Substitutions in a minibinder against a YlbF family regulator

The target was a YlbF family regulator from Anaeromyxobacter sp. PSR-1.

Target sequence: MTLSDHADRERVLSSTDRLVEALKSTPAVQRFAEASHRFETDPDVRSIVDALQRFQRVQQSGGMSERELEAARDAQARFRNNGVVQSFIAAQGAVQSLLQEANRVVSETLGLDFAQTGGPAGGGC

Starting binder, 66 residues: SLSPEERLRRAFRENPGETRRVYEELEDFLEALESSKSSESARREARDYLRELESGFSSGFPRAVA

The two are predicted to dock like this:
């Protein structure tokens, strides 16, 4: 690595760090952190998730009665209608949109797919 | 139809204080990338860093039941 390459690398990485810190400071990322905490600690959400996990295990074991199917649908409805869950999904979507827009600006301005998220999985051939 | 940059500016306007700082740092980042055209390794490292950031938000949360 030449001295010029070293200086270029330091400039790019320093600018990357500042951009990342600016992104982390946005309301979208702040709300995601708060919504994630509520999602992980809310007792109603925990109860619903536990029920859905039990349903998933029953479905994987191959036999579900009509009553079990109905209970599963009810748990799914409770999950989708829960306000803590809705806030979390919205906050996650907002962060994803922010990162996608930043990547889009960089890629289109420089002619690159810069923060590559849609490339093929590169493992194994 | 609006250019990608104009769409980004429009989308960020709804959060002007925090969005303005992101936009300013994004412009500095673009300048740094342009000035380092000969340093492909620096560009790869920056891309990997941003990709890891995005992955961290995805991998830190179980998928919502859908």
């Amino acid at each position: 690595m030449t001295l010029s390459d070293h200086a270029d690398r330091e400039r790019v990485l320093s600018s990357t760090d500042r951009l990342v810190e600016a992104l982390k400071s946005t309301p979208a990322v702040q709300r995601f952190a708060e919504a994630s905490h509520r999602f992980e600690t809310d007792p109603d959400v925990r109860s619903i998730v536990d029920a859905l996990q039990r349903f998933q295990r029953v479905q994987q074991s191959g036999g579900m009665s009509e009553r079990e199917l109905e209970a599963a649908r009810d748990a799914q409805a409770r999950f989708r209608n829960n306000g803590v869950v809705q806030s979390f999904i919205a906050a996650q979507g907002a962060v994803q949109s922010l990162l996608q827009e930043a990547n889009r600006v960089v890629s289109e301005t420089l002619g690159l797919d810069f923060a590559q998220t849609g490339g093929p999985a590169g493992g194994g051939c | 139809s609006l250019s990608p940059e104009e769409r980004l500016r429009r989308a960020f306007r709804e959060n002007p204080g925090e969005t303005r700082r992101v936009y300013e740092e994004l412009e500095d980042f673009l300048e740094a990338l342009e000035s380092s055209k000969s340093s492909e390794s620096a560009r790869r490292e920056a891309r990997d860093y941003l990709r890891e950031l995005e992955s961290g938000f995805s991998s830190g949360f179980p998928r919502a039941v859908a």

All structures and binding effects described here were computed, not measured.

1. The first design changed the starting baseline by A32L, in helix 2, where the alanine lay against target R11 and V12. Introducing A32L decreased the binder's predicted affinity. The variant could not be placed reliably on the target, which suggested that there was too little room for a leucine at this position.

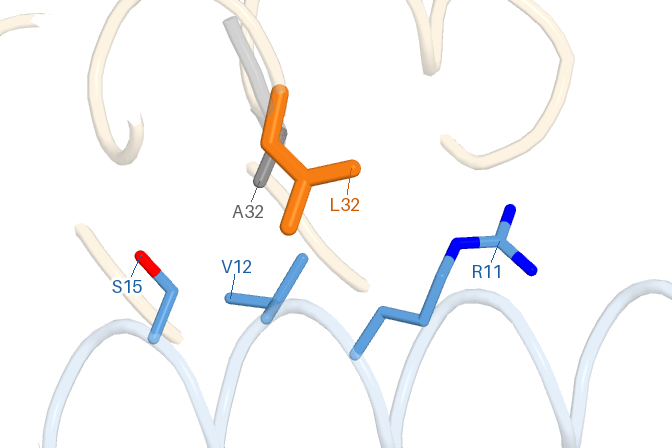
Binder substitution A32L with target R11, V12 and S15, showing the old side chain in gray, the new one in orange and target residues in blue. Each close-up shows one of several predicted models, with close polar atoms joined by dashes; the text follows the consensus of the predictions, so the two can differ.

2. E45V replaced a helix 3 glutamate that formed a salt bridge with target R9. After this substitution, the binder showed about the same predicted affinity as the baseline. The valine touched target L13 instead, so a nonpolar contact may have offset the lost charge pair. The substitution was not kept.

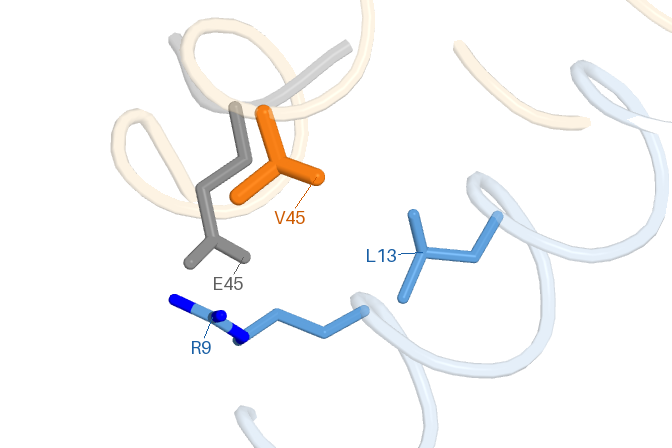
E45V with target R9 and L13.

3. F61L altered the binder's C-terminal loop, where the phenylalanine rested on target F88 and Q92. The variant's modelled hold on the target was essentially unchanged. Leucine kept the contact with target F88, and binder P4 gained one with target V105. The aromatic ring appeared dispensable, and the baseline stayed as it was.

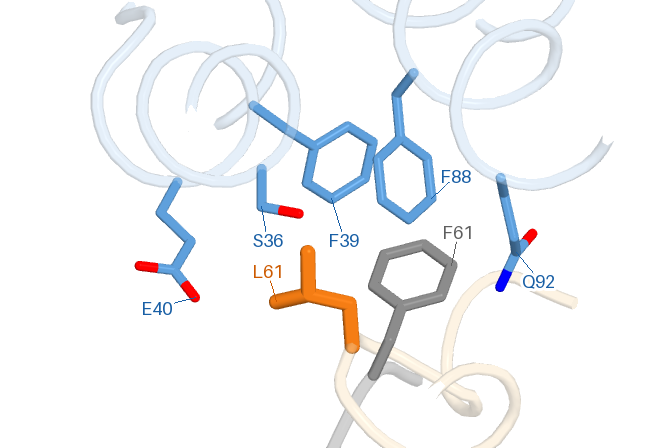
F61L with target S36, F39, E40, F88 and Q92.

4. A32K put a lysine in place of the alanine next to target R11 and V12. Predicted affinity was lower than the baseline's, and no dependable bound arrangement emerged. As with leucine, size was a likely cause, perhaps compounded by a positive charge beside target R11.

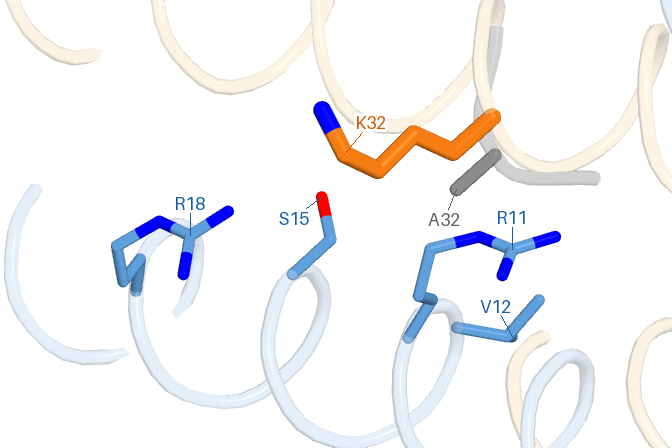
A32K with target R11, V12, S15 and R18.

5. R43W replaced a helix 3 arginine that only grazed target F114. Predicted engagement of the target intensified. The tryptophan lay against target L110, L112 and F114, a nonpolar patch that probably suited a broad ring better than a charged side chain. Binder R47 also reached target A115, binder R51 hydrogen-bonded to that residue's backbone, and binder S36 hydrogen-bonded to target R11. This design became the baseline.

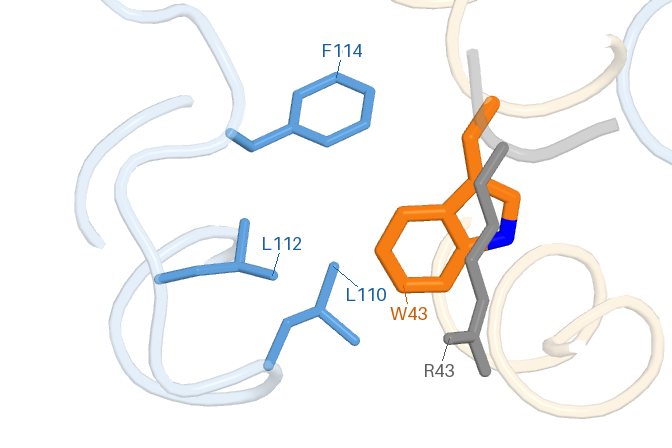
R43W with target L110, L112 and F114.

6. S36K/F61N/A64L changed helix 2 and the C-terminal loop together. Binder S36 had touched target D8 and hydrogen-bonded to R11, binder F61 had contacted target F88 and I89, and binder A64 had no consistent partner. Predicted affinity stood far below that of the baseline, and the complex could not be modelled with confidence. A lysine near target R11 or a polar residue among nonpolar partners could have contributed, but their effects were not separated.

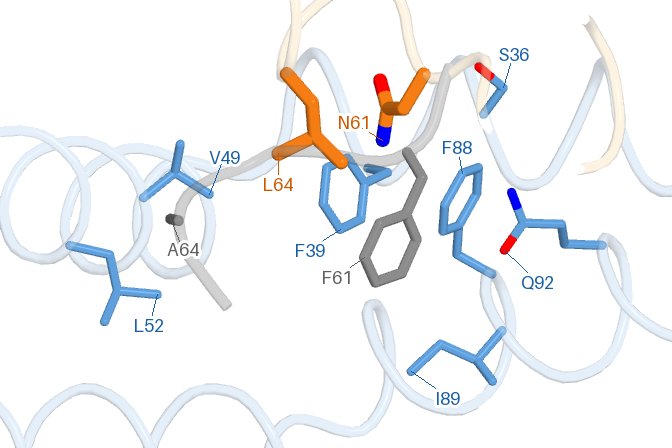
F61N and A64L with target S36, F39, V49, L52, F88, I89 and Q92.

7. L8A shortened a helix 1 leucine that contacted target V105. Introducing it left predicted affinity about the same. The alanine made no lasting contact, and binder R7 lost both a salt bridge with target E108 and its proximity to the like-charged target R104. Either the leucine contributed little or these changes cancelled out. L8 was retained.

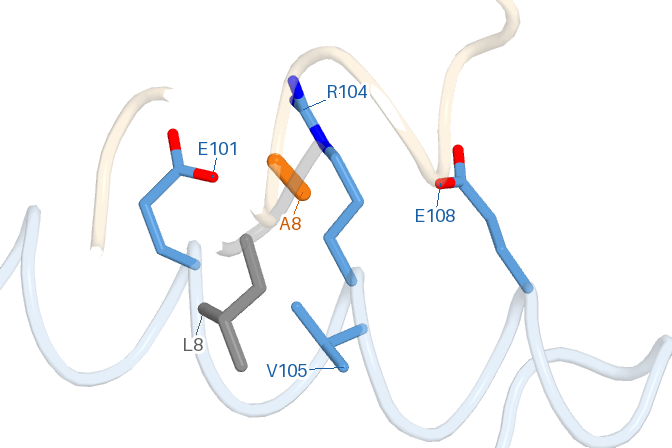
L8A with target E101, R104, V105 and E108, with the old binder superposed on the new pose.

8. L53F replaced a helix 3 leucine that touched target V20. The binder then showed a large predicted gain in affinity over the baseline. The phenylalanine reached target L23 and K24 as well as V20, probably covering nonpolar surface that leucine had left open, including the hydrocarbon part of the lysine. The gain came despite lost contacts from binder P4, S36 and R47 to target E108, R11 and A115, respectively. L53F joined R43W in the baseline.

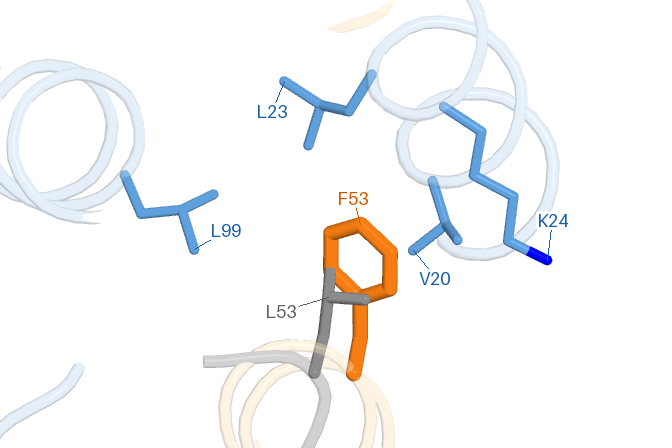
L53F with target V20, L23, K24 and L99.

9. F57A removed a helix 3 ring that sat among target V29, F32, V95 and L99, at a position whose backbone hydrogen-bonded to target Q92. The variant's modelled hold was weaker. Alanine only brushed target F32 and V95, presumably leaving this hydrophobic site underfilled. New contacts from binder R47 and R51 around target A115 and Q116 did not compensate, and F57 was retained.

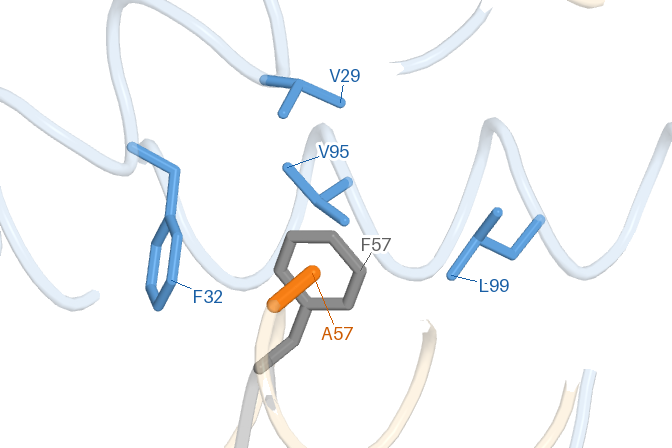
F57A with target V29, F32, V95 and L99.

10. P62G replaced a loop proline that had no regular contact with the target. Predicted affinity was similar to the baseline's. The glycine backbone hydrogen-bonded to target S36, and the binder's own S36 regained its bond to target R11. Greater loop flexibility may have offset these additions. The substitution was not adopted.

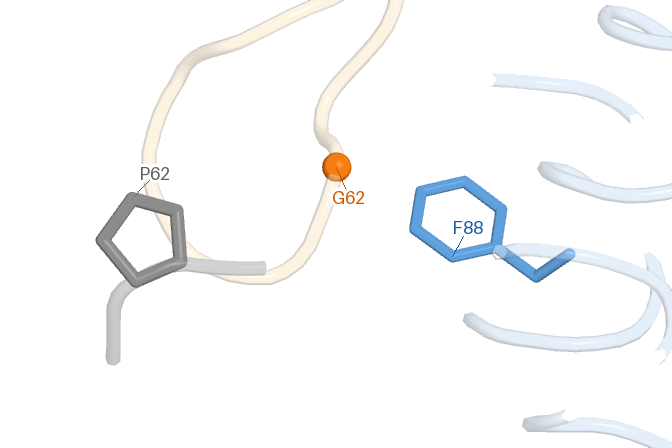
P62G with target F88, with the old binder superposed on the new pose.

11. E18S/L30I/Y49R spanned helices 2 and 3. Binder E18 had touched target P27, and binder L30 had lain against target V106, T109 and L110. Binder Y49 had covered target T16, D17 and V20, hydrogen-bonding to D17. Predicted engagement strengthened. The serine touched target T26, the isoleucine kept the leucine's partners, and the arginine contacted target L13 and formed a salt bridge with D17. Binder R47 also reached target Q116, and binder R51 bonded to the target A115 backbone. The new charge pair was a plausible contributor, but no substitution was tested alone. All three entered the baseline.

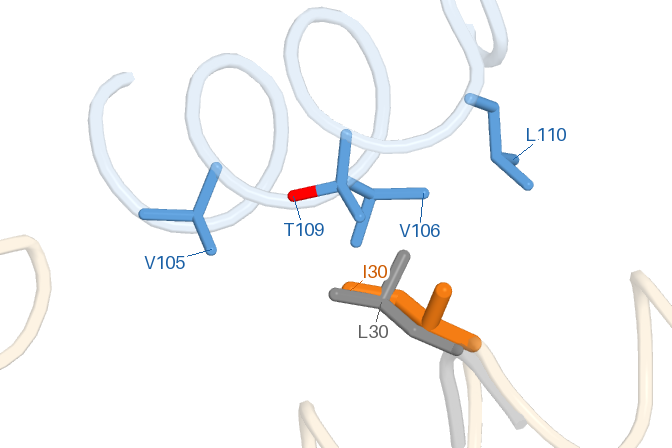
L30I with target V105, V106, T109 and L110.

12. A32W placed a tryptophan where alanine met target R11 and V12. Predicted affinity stood far below the baseline's. The ring kept both partners, and binder L8 gained a contact with target V105. However, binder S35 lost its hydrogen bond to target R11, while binder S36 and R47 lost target D8 and Q116, respectively. The added bulk probably pushed this end of helix 2 away, consistent with the leucine and lysine results. A32 was retained.

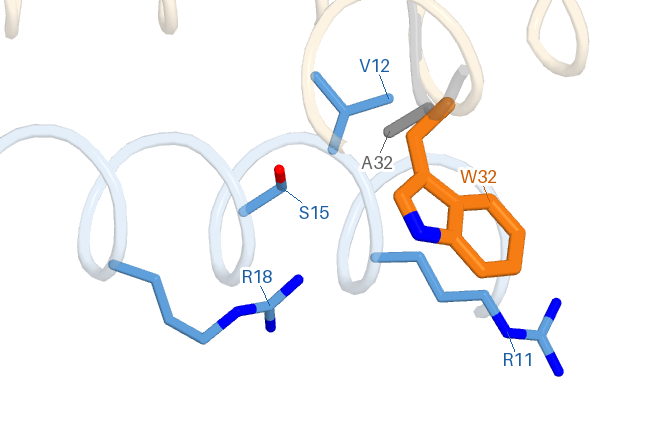
A32W with target R11, V12, S15 and R18.

13. F53R replaced the helix 3 ring that contacted target V20, L23, K24 and L99. Introducing it sharply decreased predicted affinity. Arginine remained against target V20 alone and brought its positive charge close to target K24, so lost nonpolar packing and repulsion were both likely causes. Binder L50 gained target L19, but binder F12 lost target L98, and hydrogen bonds from binder R47 and F57 disappeared. The baseline was unchanged.

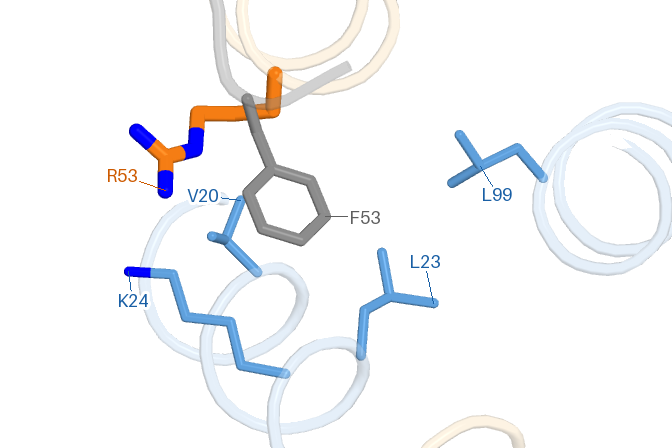
F53R with target V20, L23, K24 and L99.

14. L26I/L33I/F61Y changed two helix 2 leucines and a loop residue. Binder L26 had contacted target L19, A102 and V105, binder L33 target V12 and F114, and binder F61 target F79. The binder then showed a predicted loss in affinity. I26 no longer reached target V105, I33 traded target F114 for L110, and Y61 moved to target F39. Among other shifts, binder I30 lost target V106. Isoleucine branches closer to the backbone than leucine and may have fitted less well, but no single cause could be assigned. None of the three was kept.

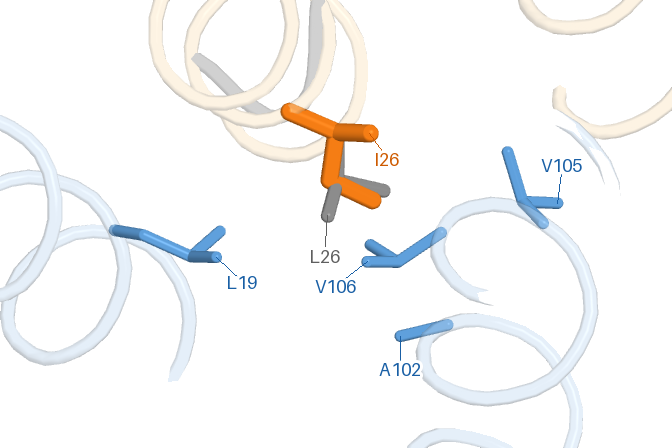
L26I with target L19, A102, V105 and V106.

15. E54I replaced a helix 3 glutamate that lay against target L99. The variant's modelled hold was weaker. Isoleucine touched the same residue, and the only contact lost was between binder R47 and target Q116. The contacts did not clearly explain the decline, and E54 was retained.

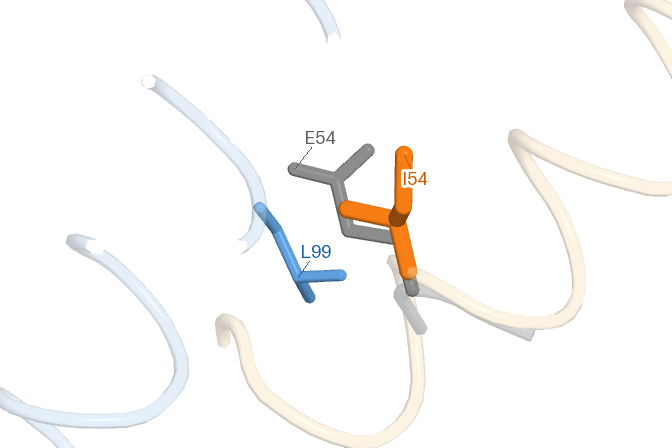
E54I with target L99.

16. F29E replaced a helix 2 phenylalanine surrounded by target S15, T16, L19, V106 and F114. Predicted affinity was much lower than the baseline's, and the variant had no reliable binding position. The substitution probably both emptied a largely nonpolar site and placed a charge there with no partner. It was not carried forward.

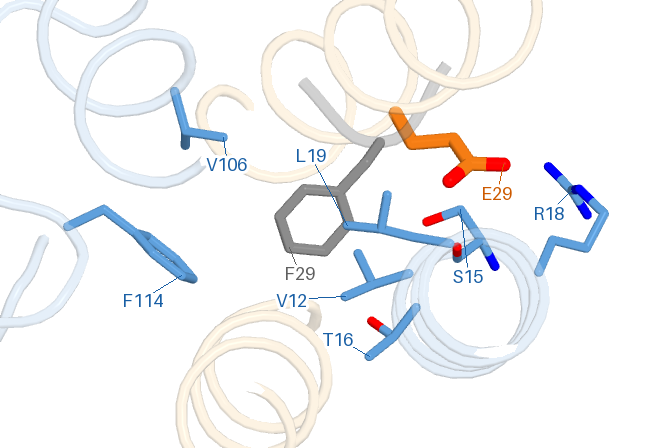
F29E with target V12, S15, T16, R18, L19, V106 and F114, with the variant superposed on the earlier design's pose.

17. A32S/F53E/A64M altered the alanine beside target R11 and V12, the ring against target V20, L23, K24 and L99, and a loop alanine that skimmed target L52. Predicted engagement waned markedly. The serine added a hydrogen bond to target S15, and the methionine contacted target L52 and Q53. The glutamate formed a salt bridge with target K24 and still touched V20, but lost L23 and L99, while binder R49 lost target L13. Because both charges at position 53 accompanied large declines, loss of the ring was the likeliest cause, although F53E was not tested alone. The design was set aside.

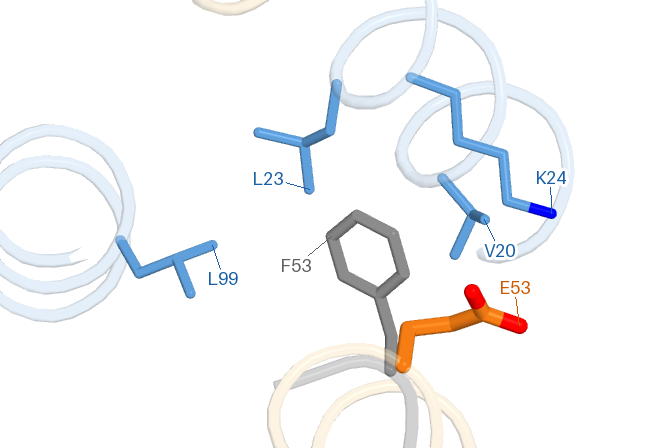
F53E with target V20, L23, K24 and L99.

The best design overall was design 11, which carried E18S/L30I/R43W/Y49R/L53F. It had a confidently modelled interface and a much higher predicted affinity than the starting binder.

Final sequence: SLSPEERLRRAFRENPGSTRRVYEELEDFIEALESSKSSESAWREARDRLREFESGFSSGFPRAVA

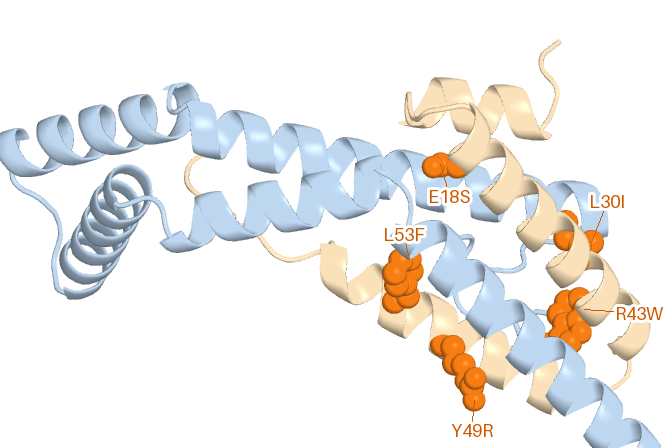
The whole final complex, with the target in pale blue, the binder in pale orange and side chains that differ from the start as orange spheres.

The predictions favored large aromatic side chains at four binder positions. F29 filled the site around target L19, V106 and F114, and W43 covered target L110, L112 and F114. F53 lay across target V20, L23, K24 and L99, and F57 sat among target V29, F32, V95 and L99. Aliphatic residues at binder positions 26, 30 and 33 extended this nonpolar face, while position 32 did best as a small alanine against target R11 and V12. An arginine at binder position 49, paired with target D17, belonged to the best design, though its own contribution was not established. Individual substitutions at binder positions 8, 45, 61 and 62 made little predicted difference.

The predictions argued against bulk at binder position 32, charge at 29 or 53, trimming 57 to alanine, and exchanging the glutamate at 54 for isoleucine. Overall, they favored filling the target's nonpolar patches over adding polar contacts at the cost of that packing.